Client: The target is the molybdopterin synthase sulfur carrier subunit from Chloroflexota, and the site spans several strands with neighbouring loops and helices.

Target sequence: MAIVFVPYALRKYCEDKNIVEISGKTLGELIDNLESRYPGTKAHLLEEGSIKPGVAAVVNHTTTRKGLLEKIDDDSEIHFINAVSGGSI

Starting nanobody: QVQLVESGGGLVQAGGSLRLSCAASESAFRSFAMGWFRQAPGPEREFVATISASGGTPYYRNSVKGRFTISRDNAKNTVYLQMNNMKPEDTAVYYCAAERVLPDEPFSSEYYWGQGTQVTVSS

Co-folded model of the target and the binder:
């Protein structure tokens, strides 16, 4: 399962947890599974089937280039950050 | 500004134990989530453990579950990492981190980092 660092905006949907474990072989599948476990989360991450403008997905310290098709491995570290920040976690 | 100071690092034999401490300068310490990260030789700092603000709920990286324990003492503004049954792969610089949420930036949190403490596990 991947390690999802829950951004502050989503914590009210995730039982106020700052980390959750979610399965998925791709970022898209992971986000769908996140929504199934914690309803309301996907709407903050996706718009029209893509990652929302202004949101960046980071998989193992690399901003995804493949978007929702990005492969996810066990113990992958997943962050969702402000797209203009580009910051290190 | 929050200042974080790690201590307790050093050299330990495989199978041994160390206890890391991180003292925070911030009086609102109990409102911060606290964590430990580590960086082995290489480019990436990796997550080790986190403990929620004042409620004390811990979470661990799978490779350290059952061996490491994070705890906090809010009266002393201190977070601890008890490391048992240590392995050579645990060798790294260990960093304490504090997360401050930024309500105006919903996908960002402000992180404060210590300067790190070296932990070396010899076989």
């Amino acid at each position: 399962m991947a390690i999802v660092f829950v951004p502050y905006a989503l914590r009210k949907y995730c039982e106020d947890k700052n980390i959750v474990e979610i399965s998925g072989k791709t970022l898209g599948e992971l986000i769908d599974n996140l929504e199934s476990r914690y309803p309301g989360t996907k709407a903050h991450l996706l718009e029209e089937g893509s990652i929302k403008p202004g949101v960046a997905a980071v998989v193992n310290h690399t901003t995804t280039r493949k978007g929702l098709l990005e492969k996810i491995d066990d113990d992958s570290e997943i962050h969702f950050i402000n797209a203009v920040s580009g910051g290190s976690i | 500004q929050v200042q974080l100071v790690e201590s307790g690092g050093g050299l330990v034999q495989a199978g041994g134990s160390l206890r890391l401490s991180c003292a925070a300068s911030e009086s609102a310490f109990r409102s911060f989530a606290m964590g430990w990260f580590r960086q082995a030789p290489g480019p990436e700092r990796e997550f080790v453990a986190t403990i929620s603000a004042s409620g004390g709920t811990p979470y661990y990286r799978n490779s350290v579950k059952g061996r490491f324990t994070i705890s906090r003492d809010n009266a002393k503004n201190t977070v601890y990492l008890q490391m048992n049954n240590m392995k050579p792969e645990d060798t790294a610089v260990y960093y304490c981190a504090a997360e401050r949420v930024l309500p105006d930036e919903p996908f960002s949190s402000e992180y404060y980092w210590g300067q790190g403490t070296q932990v070396t596990v010899s076989s």

Consultant: Every structure and outcome here is computed, not measured. Numbering is sequential along each chain, with no antibody scheme. The binder's framework F47 lies against target F5 and I19, while its K65 and E99 form salt bridges with target E21 and R11. Its CDR3 loop sets F107 among target P7, H44, L45, V55, F80, I81 and N82. Each variant is compared with the parent, the best design so far.

Client: If we swap in F107Y, does the binder hold on any differently?

Consultant: Not really; predicted binding is similar, so the parent stays. The ring keeps most of its neighbours, and the added hydroxyl hydrogen-bonds to the backbone of target H44, but packing against target L45 is lost.

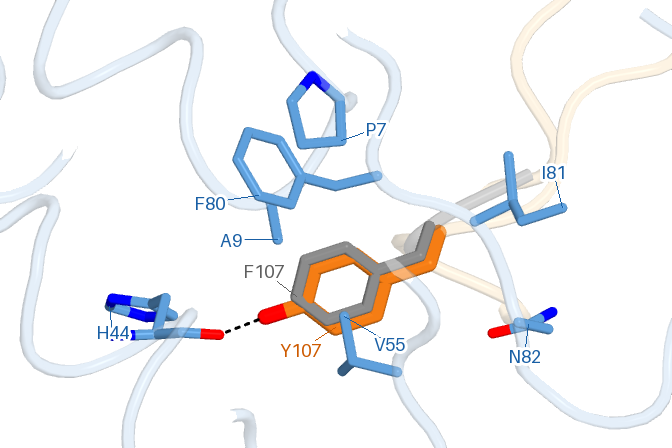
F107Y, with the old side chain gray, the new one orange, and target residues including P7, H44 and N82 blue. Throughout, dashed lines are the polar contacts of just the one model drawn; the text counts only contacts that most of the models share.

Client: How does E105G with P106A compare with the parent?

Consultant: It probably underperforms, and is dropped. In the parent's CDR3, E105 grazes target N82 and P106 shares a backbone hydrogen bond with target A9. The variant cannot be placed reliably, perhaps because adding glycine and removing proline loosens the loop.

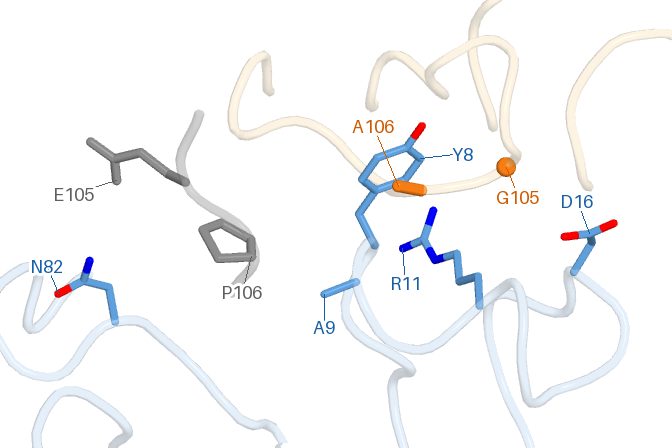
E105G and P106A laid onto the parent's pose, near target Y8, A9 and N82.

Client: Characterise the binding outcome of S109I.

Consultant: Improved binding is predicted, making this the parent. Serine at this CDR3 position has no stable contact, whereas isoleucine rests against target F5 and P7, plausibly covering nonpolar surface that serine leaves open. Binder P106 also gains a backbone bond to target Y8, while binder V101 stops packing there.

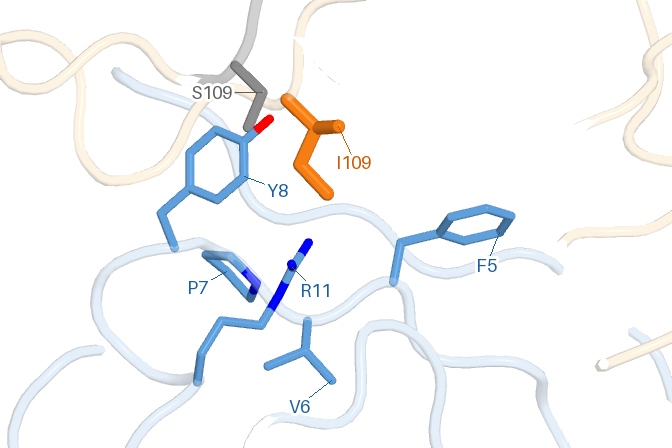
S109I beside target F5, P7 and Y8.

Client: Any binding penalty from E99W with F107Q?

Consultant: Yes, a large predicted penalty, so the parent stays. These CDR3 mutations remove both the charge that pairs with target R11 and the ring nestled among target P7, V55 and I81. No dependable pose emerges, and either loss could be responsible.

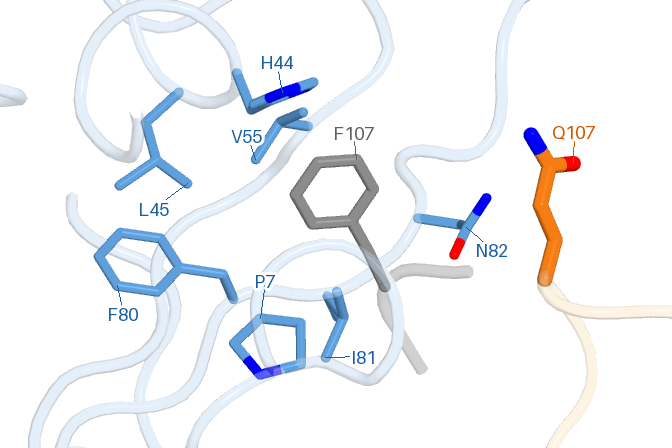
F107Q laid onto the parent's pose, among target P7, V55 and I81.

Client: I'm thinking about S108Y with I109V. Worth it?

Consultant: Probably not; binding is predicted to fall, and neither is kept. Binder residue 108 trades light contacts around target I81 and N82 for a faint one with target S85. Valine, a carbon smaller than isoleucine, loses the packing against target F5 and P7, a plausible cause, though not an isolated one.

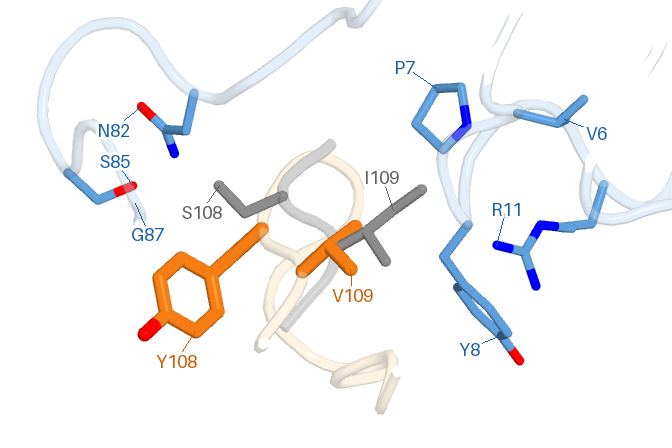
S108Y and I109V near target P7, N82 and S85.

Client: Does swapping in F107I and Y111K change the binder's hold?

Consultant: Yes, it is predicted to lose hold badly, so both are dropped. Isoleucine probably cannot fill the ring's space between target P7, H44 and I81. Lysine puts a charge where CDR3's Y111 brushes target F5. With no trustworthy pose, their effects remain tangled.

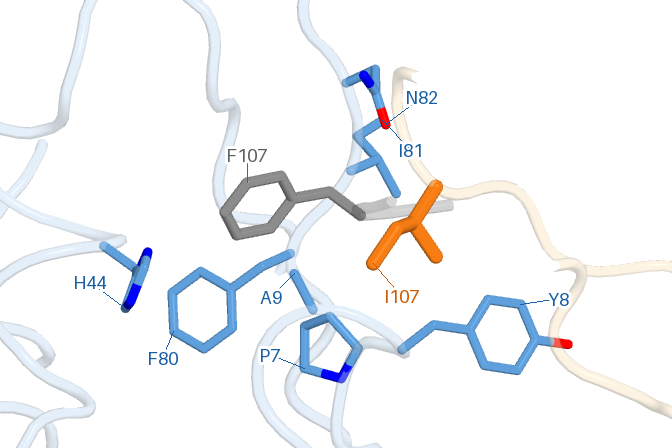
F107I laid onto the parent's pose, near target P7, H44 and I81.

Client: Evaluate A53S against the parent.

Consultant: It probably matches the parent, which stays. Neither alanine nor serine at this CDR2 position makes lasting contact with the target. A salt bridge appears elsewhere, from binder R61 to target D75, without evident benefit.

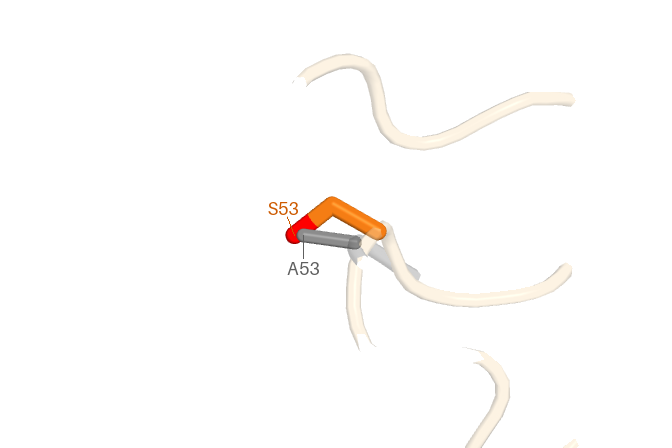
A53S, with no target residue close enough to draw.

Client: What is the binding outcome of V101S with E105R?

Consultant: Improved binding is expected, and both CDR3 mutations carry forward. Binder residue 101 only skims target Y8 either way, but the long arginine now lies against target N82, and binder S108 gains a hydrogen bond to that residue's backbone. A closer fit there may explain the gain, though neither mutation can take sole credit.

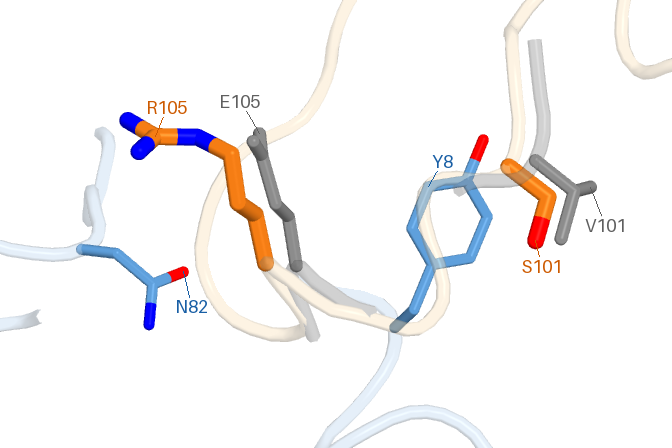
V101S and E105R beside target Y8 and N82.

Client: Any penalty from Y59N with F107Y?

Consultant: None; it's a predicted bonus, and this becomes the parent. In CDR2, the smaller N59 still contacts target I19, although binder T50 loses a hydrogen bond to target N18. Binder Y107 retains the ring's packing, including target L45, and bonds to the backbone of target H44. Since F107Y alone is neutral in the starting design, the gain could reflect Y59N, the pairing or the altered loop.

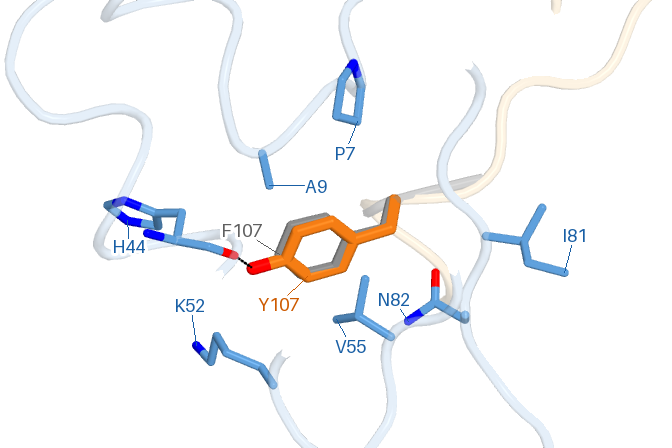
F107Y among target P7, A9, H44 and N82.

Client: Would Y107K be worth it?

Consultant: Probably not; binding is predicted to fall sharply, so tyrosine stays. Lysine gives up the ring and the hydroxyl that bonds to target H44, and the pose becomes uncertain. A charge probably sits poorly among the target's nonpolar P7, V55 and I81.

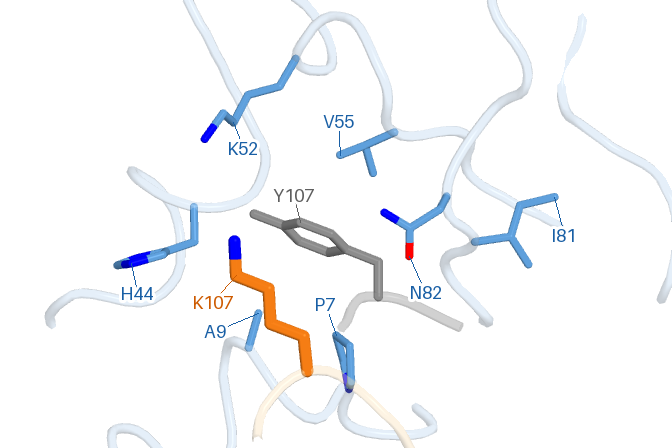
Y107K laid onto the parent's pose, near target H44, K52 and V55.

Client: With A33L and Y111F swapped in, does it hold differently?

Consultant: Yes, its modelled hold is far weaker, and the parent stays. CDR1's A33 only grazes target N18, as binder Y111 does target F5, and the variant has no reliable placement. Such light contacts don't explain the drop; added bulk or the missing hydroxyl might disturb the binder's own loops.

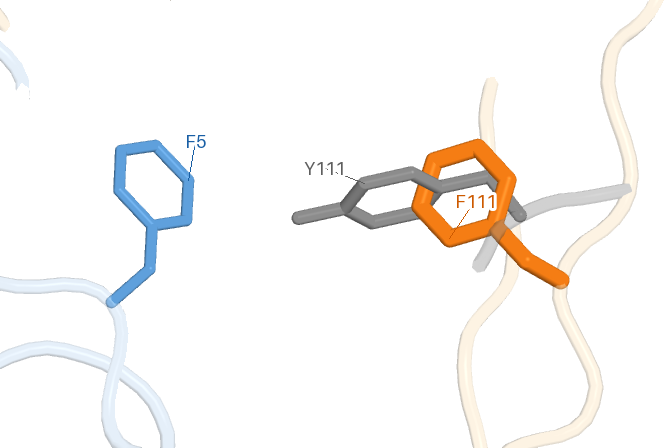
Y111F laid onto the parent's pose, beside target F5.

Client: How does L102T with R105I measure up to the parent?

Consultant: It probably matches it, so neither CDR3 mutation is kept. Threonine adds only a glancing contact with target Y8. Isoleucine leans on target N82 as arginine does, suggesting that positive charge is unnecessary there.

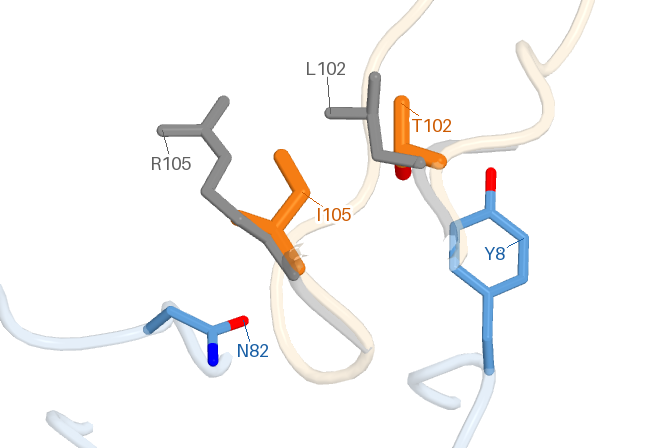
L102T and R105I near target Y8 and N82.

Client: Characterise R105S with P106M.

Consultant: Unchanged binding is predicted, and the parent stays. Serine replaces packing against target N82 with a hydrogen bond. Methionine preserves the bonds to target Y8 and A9, which use the backbone and so need not depend on proline.

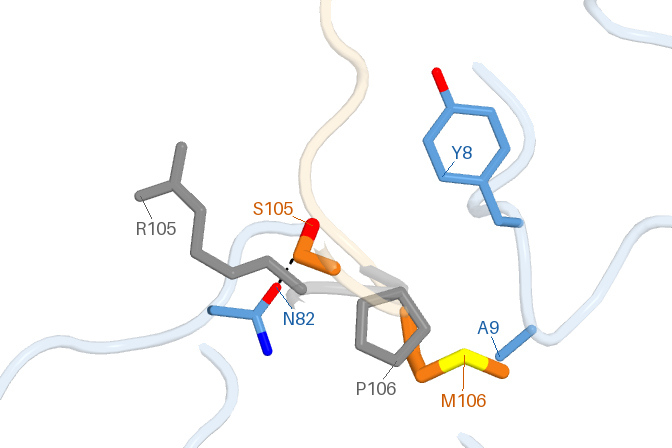
R105S and P106M beside target Y8, A9 and N82.

Client: Is there a binding penalty from Y107W with I109L?

Consultant: None is predicted, and no bonus either, so the parent stays. Tryptophan occupies the same pocket and adds target F80, but loses the hydrogen bonds to target H44 and N82. Leucine still covers target F5 and P7 and also reaches Y8. New contacts may offset the lost bonds.

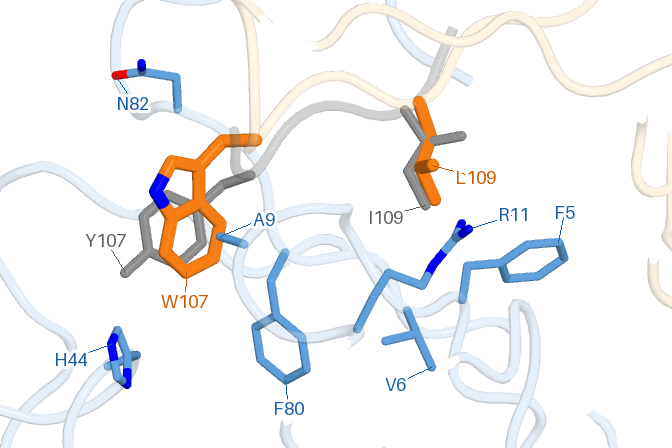
Y107W and I109L near target F5, H44, F80 and N82.

Client: I'm considering A53P. Worth it?

Consultant: Not for binding; no change is expected, and alanine stays. Proline restricts the backbone, but this CDR2 position still makes no sustained contact with the target.

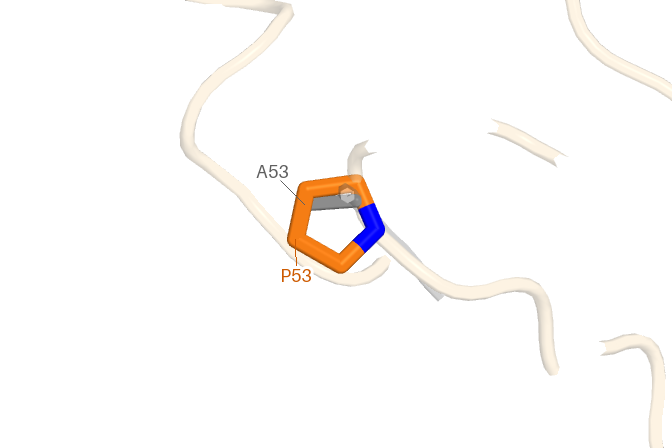
A53P, with no target residue near enough to show.

Client: If we swap in Y107N, does the hold change?

Consultant: Yes, the predicted hold is much weaker, so tyrosine remains. Asparagine keeps contact with target N82 but loses target P7, A9, H44, L45, V55 and I81. It appears too short and polar to fill the pocket.

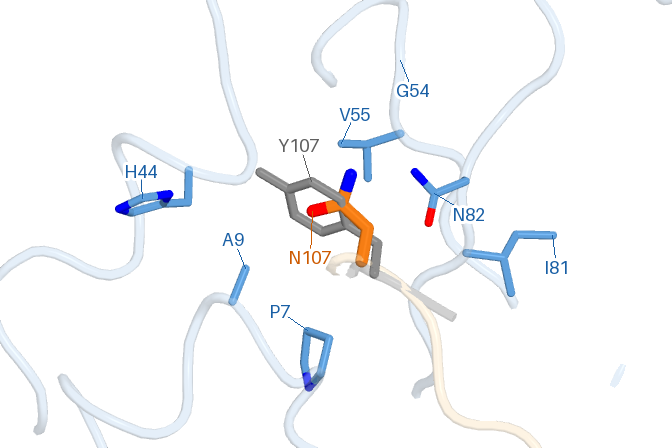
Y107N among target P7, H44, I81 and N82.

Client: Evaluate Y111T against the parent.

Consultant: It probably underperforms by a wide margin, and is dropped. The tyrosine hardly meets target F5, yet with threonine no convincing pose emerges. Direct contacts don't explain this; the tyrosine may support the shape of CDR3.

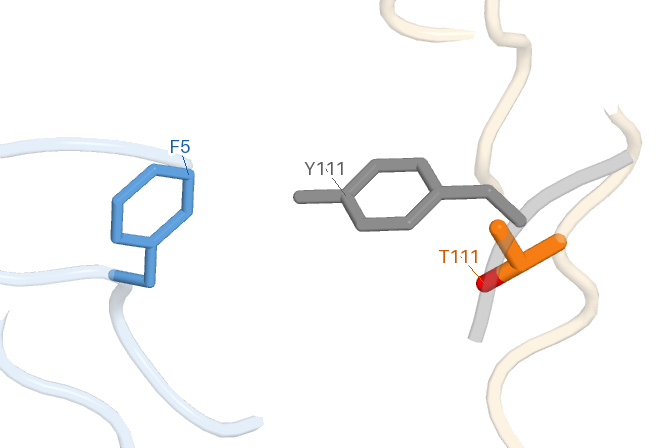
Y111T laid onto the parent's pose, beside target F5.

Client: Which design comes out best overall?

Consultant: The one carrying Y59N, V101S, E105R, F107Y and S109I. It is predicted to bind far better than the start, with moderate confidence in its modelled interface.

Final sequence: QVQLVESGGGLVQAGGSLRLSCAASESAFRSFAMGWFRQAPGPEREFVATISASGGTPNYRNSVKGRFTISRDNAKNTVYLQMNNMKPEDTAVYYCAAERSLPDRPYSIEYYWGQGTQVTVSS

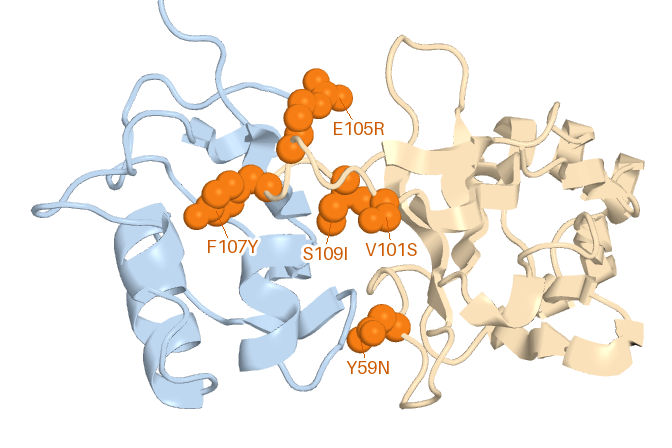
The final complex, with the target pale blue, the binder pale orange, and side chains that differ from the start as orange spheres.

Client: So what does this target want from a binder?

Consultant: The predictions favor an aromatic ring at binder position 107, in the pocket around target P7, H44, V55 and I81; phenylalanine, tyrosine and tryptophan all fit. They also favor isoleucine, or perhaps leucine, at 109 over target F5 and P7. Around these, CDR3 bonds through its backbone to target Y8, A9 and N82, binder F47 covers the target's strands, and binder K65 and E99 pair with target E21 and R11.

Binder positions 53 and 105 accept varied side chains. The predictions argue against nonaromatic residues at 107 and against replacing Y111, despite its slight contact. They also disfavor E105G with P106A and S108Y with I109V, where the individual effects remain unresolved.